# A nanobody against a PadR regulator: around a helical leucine

One leucine on a target helix stood out, because framework and CDR2 side chains of the starting nanobody all gathered against it. The target was a PadR family transcriptional regulator from Actinoplanes. Every structure and binding change described here was predicted by computation, and none was observed experimentally.

Target sequence: MPEPTLLILTALSAQPLHGYGIVQSVLLLSGGEVKLRPGLLFGALDRLDQQGLIAVDREDEVGGRVRRYYRLSDRGAAVLAAQPRPRATVAVRPSLAGGAA

Starting nanobody, numbered sequentially along the chain: EVQLVESGGGLVQPGGSLRLSCAASGGTSSSNTWGWFRQAPGKEREFVAAIYSSIGHTAYADSVKGRFTISADNSKNTAYLQMNSLKPEDTAVYYCAKMNSEGDLDWGQGTLVTVSS

The two are predicted to dock like this:
Amino acid sequence: MPEPTLLILTALSAQPLHGYGIVQSVLLLSGGEVKLRPGLLFGALDRLDQQGLIAVDREDEVGGRVRRYYRLSDRGAAVLAAQPRPRATVAVRPSLAGGAA
Amino acid sequence: EVQLVESGGGLVQPGGSLRLSCAASGGTSSSNTWGWFRQAPGKEREFVAAIYSSIGHTAYADSVKGRFTISADNSKNTAYLQMNSLKPEDTAVYYCAKMNSEGDLDWGQGTLVTVSS
Repeated sequence: MPEPTLLILTALSAQPLHGYGIVQSVLLLSGGEVKLRPGLLFGALDRLDQQGLIAVDREDEVGGRVRRYYRLSDRGAAVLAAQPRPRATVAVRPSLAGGAA
Repeated sequence: EVQLVESGGGLVQPGGSLRLSCAASGGTSSSNTWGWFRQAPGKEREFVAAIYSSIGHTAYADSVKGRFTISADNSKNTAYLQMNSLKPEDTAVYYCAKMNSEGDLDWGQGTLVTVSS
């Protein structure tokens, strides 16, 4: 079970996030155990995008640099919801109504 | 701008308890994701606890599991950290964090917890 991949999808289920936001969300979701390095992060994002599980949500300019936001795709949400977890506490919930989803 | 204000820090003996609070104000954040971090003198900031209310998820650093409990009252824009069975190793400045709608963490100024006899 590739925990970083599942954590990235879970982070994006709550809201669209830029790269550093994904790192922070994965850290929080994992209880401080998973600290994604930039190379691992963008490699994982490229693979997830290629698989159609995530997509670019938007690009903004922040401090003179382009900031790319990613979102969970419908296919990605379906994959996440299909995870064999007995606990309801991991269930995906669209709590950000009208938000970056 | 969201402003986070921590309270509840202080001096406590080993084995004692403290409850930290973090009140958020002045923002339009819709996220109900909170974290607590701490930094001891001369050390890097480390994760303590997090709560993702939207998915019913809580997480803790191994060093505090079973002793600390994070909670949130999102109707009051407030998070809490109940700290029991405190040890000298828990001495640190504790920082509250809240995830904003851009996916960045907003940080409080910190509250000092000193565990010493």

That leucine, target L28, was met by binder F37, F47, A50 and Y52. Nearby, CDR3 reached a more polar patch including target H18, R58, R67 and Y69. Each trial mutated the template, meaning the best design so far, and was compared with it.

## CDR1 and target Q15

Trial 1 made S31V and T33I, where the serine had grazed target Q15 and the threonine target L28. Scored against the target, the variant showed a predicted gain in affinity and became the template. V31 rested against Q15 and I33 brushed A14 and L28, while binder N100 and S101 lost their backbone hydrogen bonds to Q15. Added nonpolar contact may have outweighed that loss.

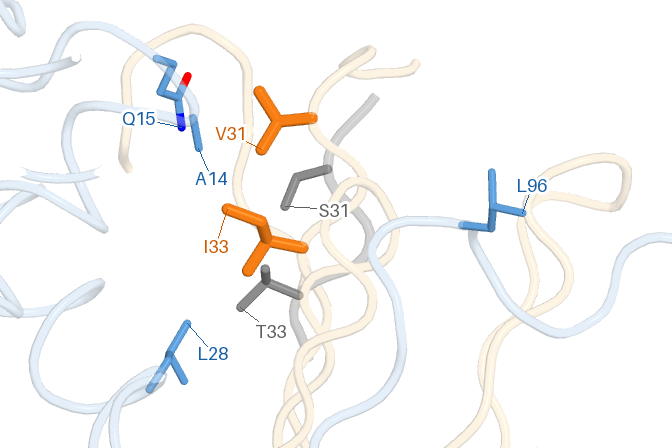
S31V and T33I near target A14, Q15 and L28, with old side chains gray, new ones orange and target residues blue. The close-ups each come from a single predicted structure, whose polar contacts are dashed; the discussion ignores those that don't recur across predictions.

## CDR2 and CDR3 across the site

Trial 2 paired T58S, at a position without steady target contact, with D104P. The aspartate had hydrogen-bonded to target H18 and formed a salt bridge with R67. With both in place, predicted binding fell sharply. The variant could not be placed reliably, plausibly because proline offers neither interaction and constrains the backbone.

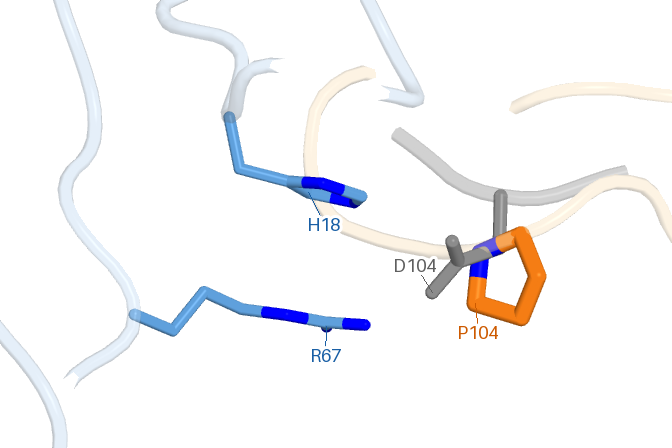
D104P, overlaid on the template's pose, with target H18 and R67.

Trial 3 combined N100S, G103W and D104Q. N100 had skimmed target Q15, G103 had lain lightly against Q15, L17, H18 and G21, and D104 had held H18 and R67. The bottom line was much poorer predicted binding, with no dependable pose. Tryptophan may have crowded the loop, and neutral glutamine cannot form a salt bridge.

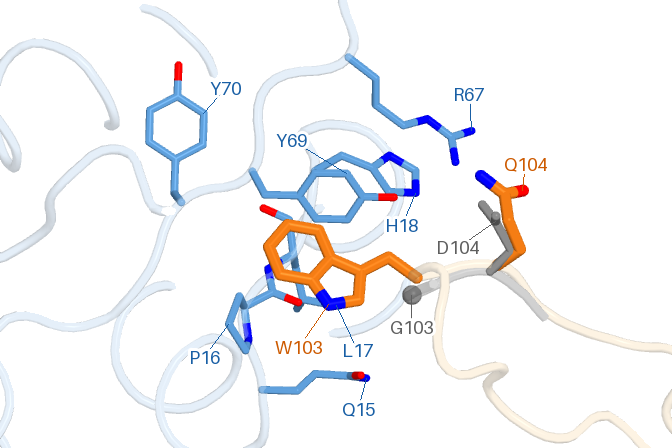
G103W and D104Q, overlaid on the template's pose, near target L17, H18 and R67.

Trial 4 introduced S53N and A59G. S53 had lacked steady contact, and A59 had just reached target L28, L29 and G31. Once these were made, the binder was expected to grip far more loosely than the template. Its position became uncertain, which such faint original contacts do not explain.

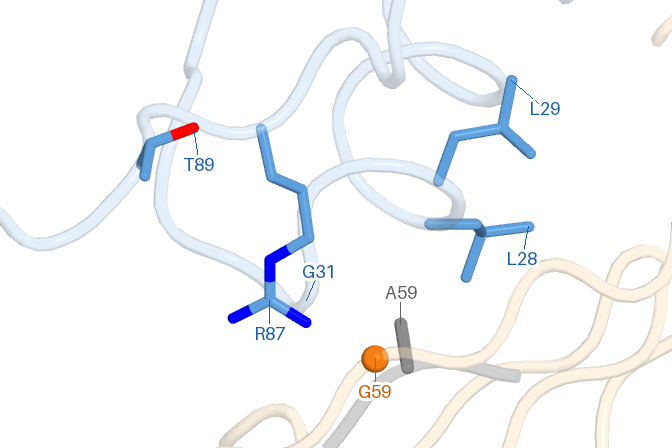
A59G beside target L28, L29 and G31.

Trial 5 joined Y52K with G103D, again replacing the glycine beside target H18. The tyrosine had hydrogen-bonded to target S25, including its backbone, and leaned on L28 and L29. The variant scored a large predicted loss in affinity and had no trustworthy pose. Either new charge could have been costly, and lysine poorly replaces a ring against leucines.

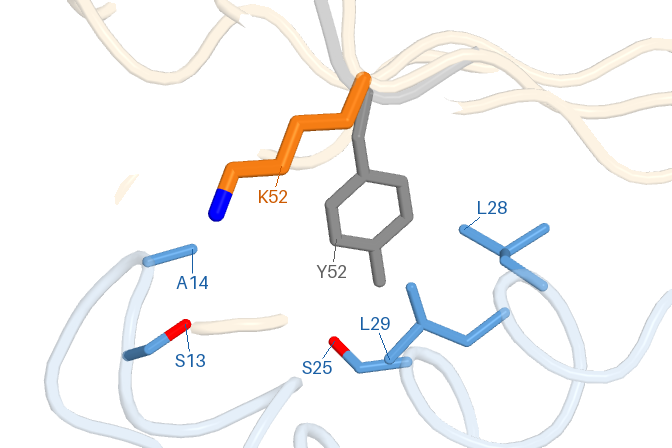
Y52K, overlaid on the template's pose, near target S25, L28 and L29.

Trial 6 made Y52S, H57N and G103Y. Besides the tyrosine on target S25 and the glycine near H18, this replaced a histidine that had touched target L29 and hydrogen-bonded to its backbone. With these in place, modelled binding dropped steeply, and no convincing arrangement emerged. Smaller CDR2 side chains probably covered the leucines less well, while Y103 may have lacked room.

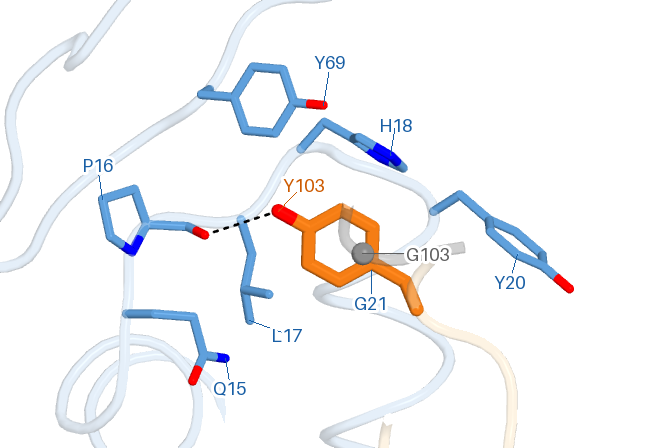
G103Y among target Q15, L17, H18 and G21.

Trial 7 coupled Y52W, at the S25 and leucine contact, with E102I. The glutamate had formed a salt bridge with target R58 and hydrogen bonds with Y69 and, through its own backbone, H18, but lay near like-charged D60. The bottom line was far weaker predicted binding, without a reliable pose. Tryptophan lacks tyrosine's hydroxyl, so aromaticity alone may not suffice, though I102 could also have been responsible.

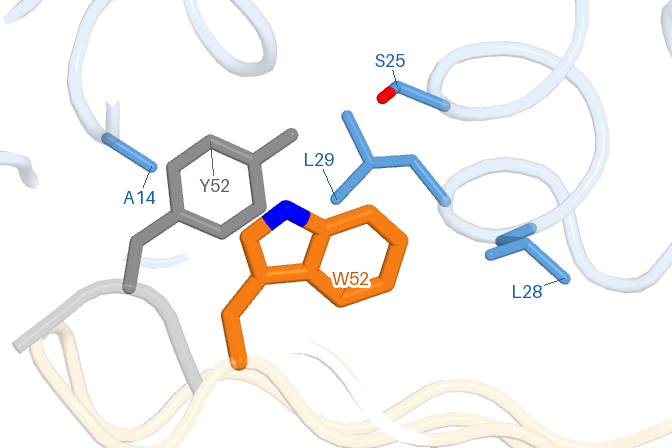
Y52W near target A14, S25, L28 and L29.

Trial 8 brought together N32R, M99F and E102H. N32 had made no steady contact, M99 had rested on target S25, and E102 had engaged H18, R58 and Y69. Once these were made, the binder was predicted to grip more tightly than the template, which it replaced.

The pose shifted, and F99 spread across target L17, Q24, S25 and L28. H102 made a backbone hydrogen bond to Y69, while R32 still had no steady partner. Binder Y52 also gained contact with A14, and G103 a backbone hydrogen bond to H18. Broader packing and relief of the repulsion from D60 may have offset the lost R58 salt bridge, but no mutation was tested alone.

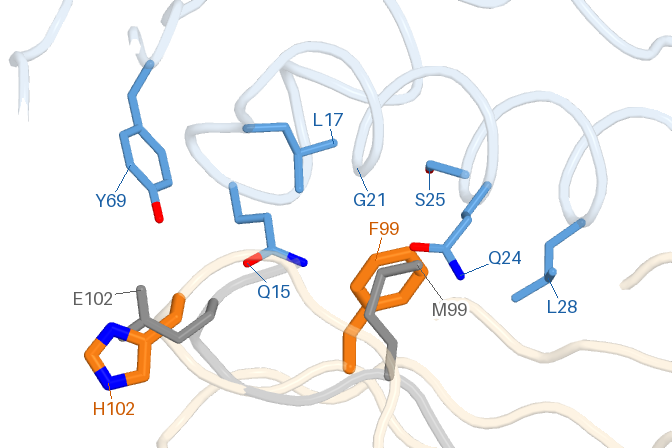
M99F and E102H with target L17, Q24, S25, L28 and Y69.

## CDR2 beside target L29

Trial 9 made S53L and H57W. S53 had lacked a steady partner, whereas H57 had touched target L29 and bonded to its backbone. The variant scored a predicted gain in affinity and became the template. In a shifted pose, W57 kept that hydrogen bond and lay against T10, L29 and R85. Its larger ring, which still carries an NH donor, was the likelier contributor, since L53 made no steady contact.

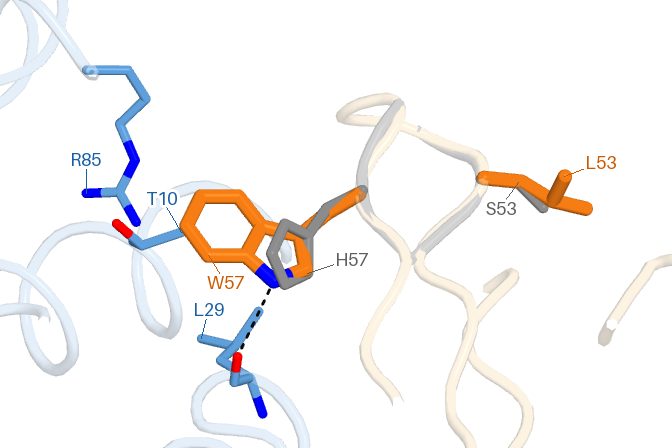
H57W and S53L, with target T10, L29 and R85.

Trial 10 paired A59R with D104S, replacing the alanine near target L28, L29 and G31 and the aspartate holding H18 and R67. With these in place, predicted binding fell a long way. The pose moved: R59 touched L29 and bonded to its backbone, and binder L105 gained a backbone hydrogen bond to Q24. S104 kept an H18 hydrogen bond but lost the salt bridge. Also gone were Y52's contact with A14 and the hydrogen bonds from W57 to L29 and G103 to H18. The new bonds apparently could not compensate.

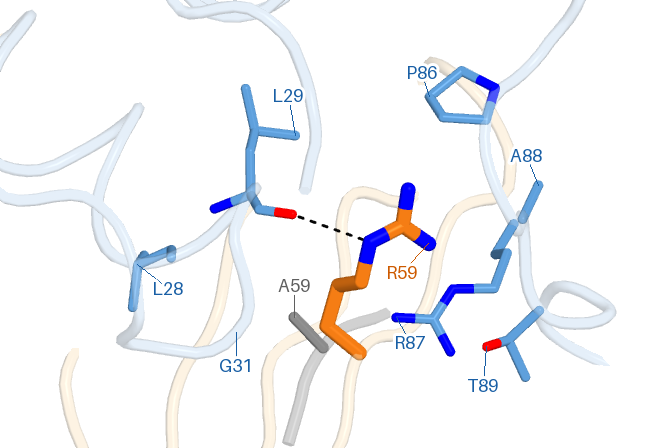
A59R near target L28, L29 and G31.

## The CDR3 backbone and neighbouring loops

Trial 11 combined I55L and G103N. I55 had brushed target T10, S13 and L29, and G103's backbone had bonded to H18. The bottom line was much poorer computed binding, with the placement left uncertain. A side chain at 103 may have disturbed the close backbone approach that glycine allows.

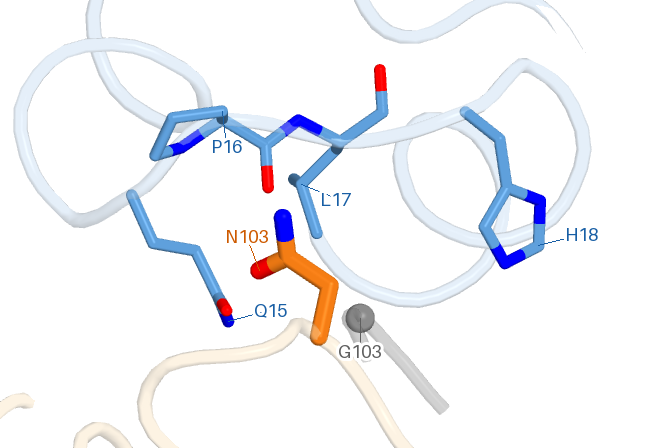
G103N, overlaid on the template's pose, beside target L17 and H18.

Trial 12 made F99Y and S101T. F99 had covered target Q24, S25 and L28, while S101 had grazed R58. Once these were made, the binder was expected to hold far more loosely than the template, and no credible pose was found. The added hydroxyl at 99 may have been buried without a partner, or branched threonine may have strained the loop.

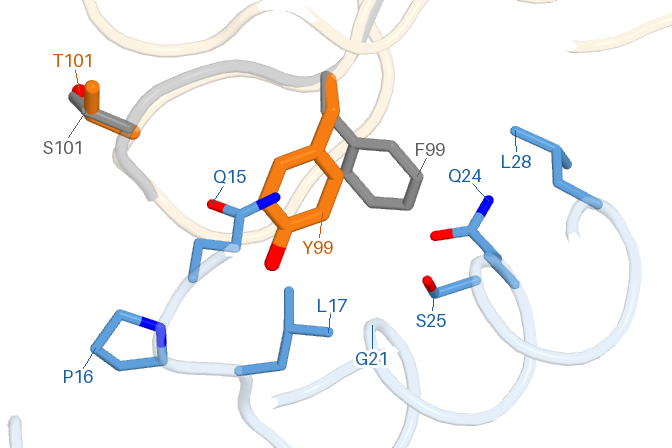
F99Y and S101T, overlaid on the template's pose, near target L17, Q24, S25 and L28.

Trial 13 introduced V31L and H102S. V31 had rested on target Q15, and H102 had made a backbone hydrogen bond to Y69. The variant scored a large predicted loss in affinity. In a shifted pose, L31 still met Q15 and S102's backbone bonded to both H18 and Y69, while G103 lost its H18 bond. Such similar contacts do not explain so large a drop.

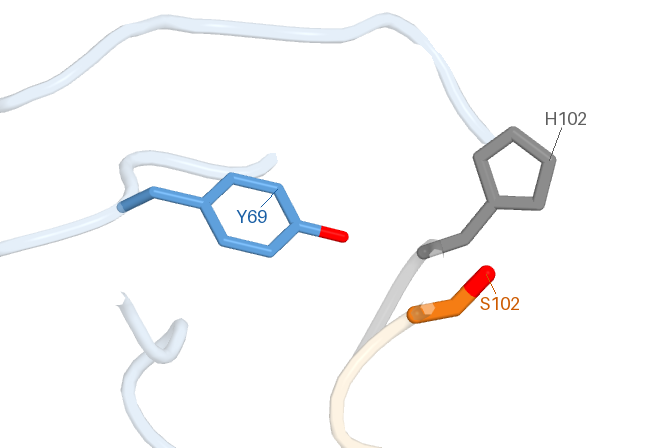
H102S beside target Y69.

Trial 14 made W57P and G103P, replacing the ring against target T10, L29 and R85 and the glycine bonded to H18. With both prolines in place, predicted binding plunged, and the pose was unreliable. Proline restricts the backbone and has no NH to donate, which probably suited neither position.

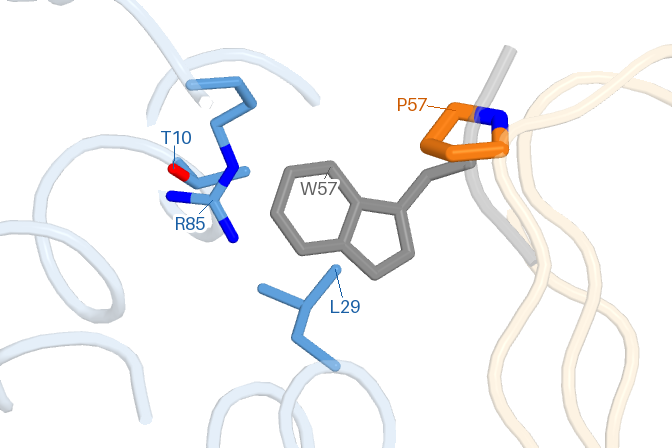
W57P, overlaid on the template's pose, with target T10, L29 and R85.

Trial 15 paired V31M, at the contact with target Q15, with G103R, at the bond to H18. The bottom line was far weaker predicted binding, with no settled placement. Arginine's bulk may have been the trouble, as with other replacements of this glycine, though M31 could have contributed.

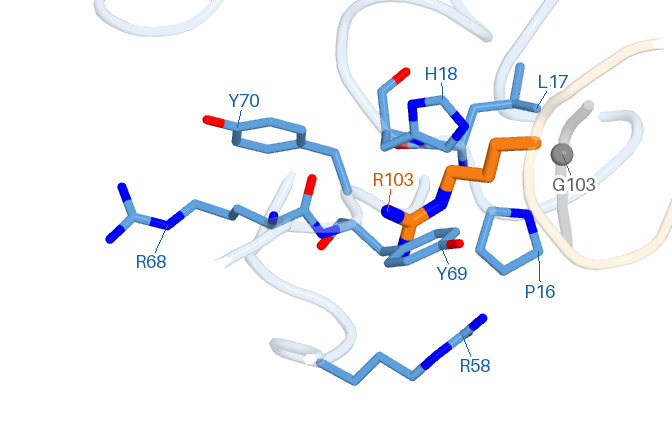
G103R, overlaid on the template's pose, near target H18, R58 and Y69.

Trial 16 combined W57Q, G103D and D104L. The old residues had engaged target T10, L29 and R85 from CDR2, and H18 and R67 from CDR3. Once these were made, the binder was predicted to grip much more loosely than the template. No dependable pose remained, probably because anchors on both loops were removed together.

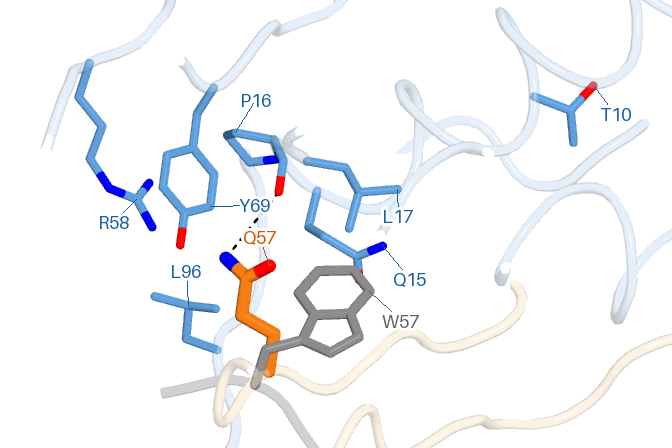
W57Q, shown with target T10, Q15, L17 and Y69.

Trial 17 made N100Q, H102F and G103T. N100 had skimmed target Q15, while the backbones of H102 and G103 had bonded to Y69 and H18, respectively. The variant scored a large predicted loss in affinity and could not be positioned reliably. Branched threonine may have distorted the loop, though all three mutations remained suspects.

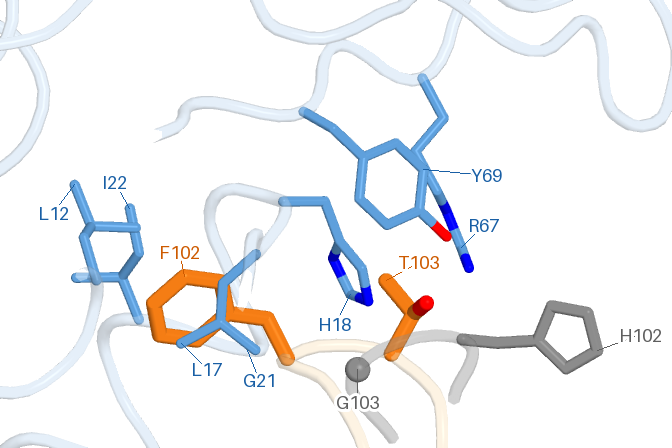
H102F and G103T, overlaid on the template's pose, near target H18, R67 and Y69.

## The whole interface

The best design came from trial 9 and carried S31V, N32R, T33I, S53L, H57W, M99F and E102H. Its predicted binding was far better than that of the start, and its interface was modelled with confidence.

Final sequence: EVQLVESGGGLVQPGGSLRLSCAASGGTSSVRIWGWFRQAPGKEREFVAAIYLSIGWTAYADSVKGRFTISADNSKNTAYLQMNSLKPEDTAVYYCAKFNSHGDLDWGQGTLVTVSS

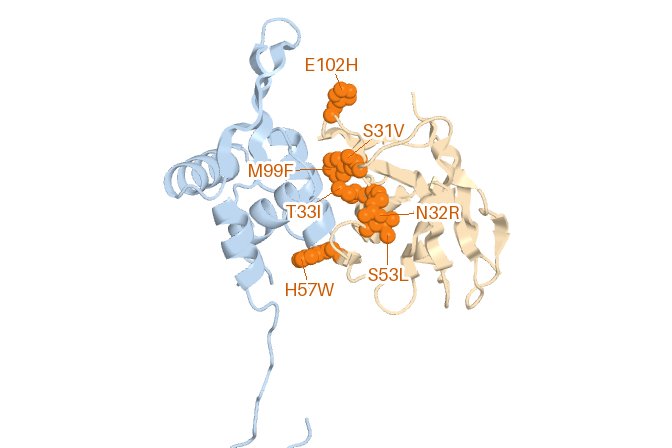
The final complex, with the target pale blue, the binder pale orange and side chains that differ from the start as orange spheres.

The predictions favored nonpolar cover for target L28 from binder F37, F47, A50, Y52 and F99. They favored tyrosine at 52, which also hydrogen-bonded to S25, a large ring with a donor at 57 against T10, L29 and R85, and a compact valine at 31 against Q15. On the polar side, they favored histidine at 102 by Y69, glycine at 103 bonding to H18 through its backbone, and aspartate at 104 pairing with H18 and R67.

The changes to avoid were any side chain at 103, loss of the negative charge at 104, replacement of Y52, and smaller residues at 57. Every variant with one of these was predicted to bind far worse, although each also carried other mutations, so the blame on any single position remained an inference.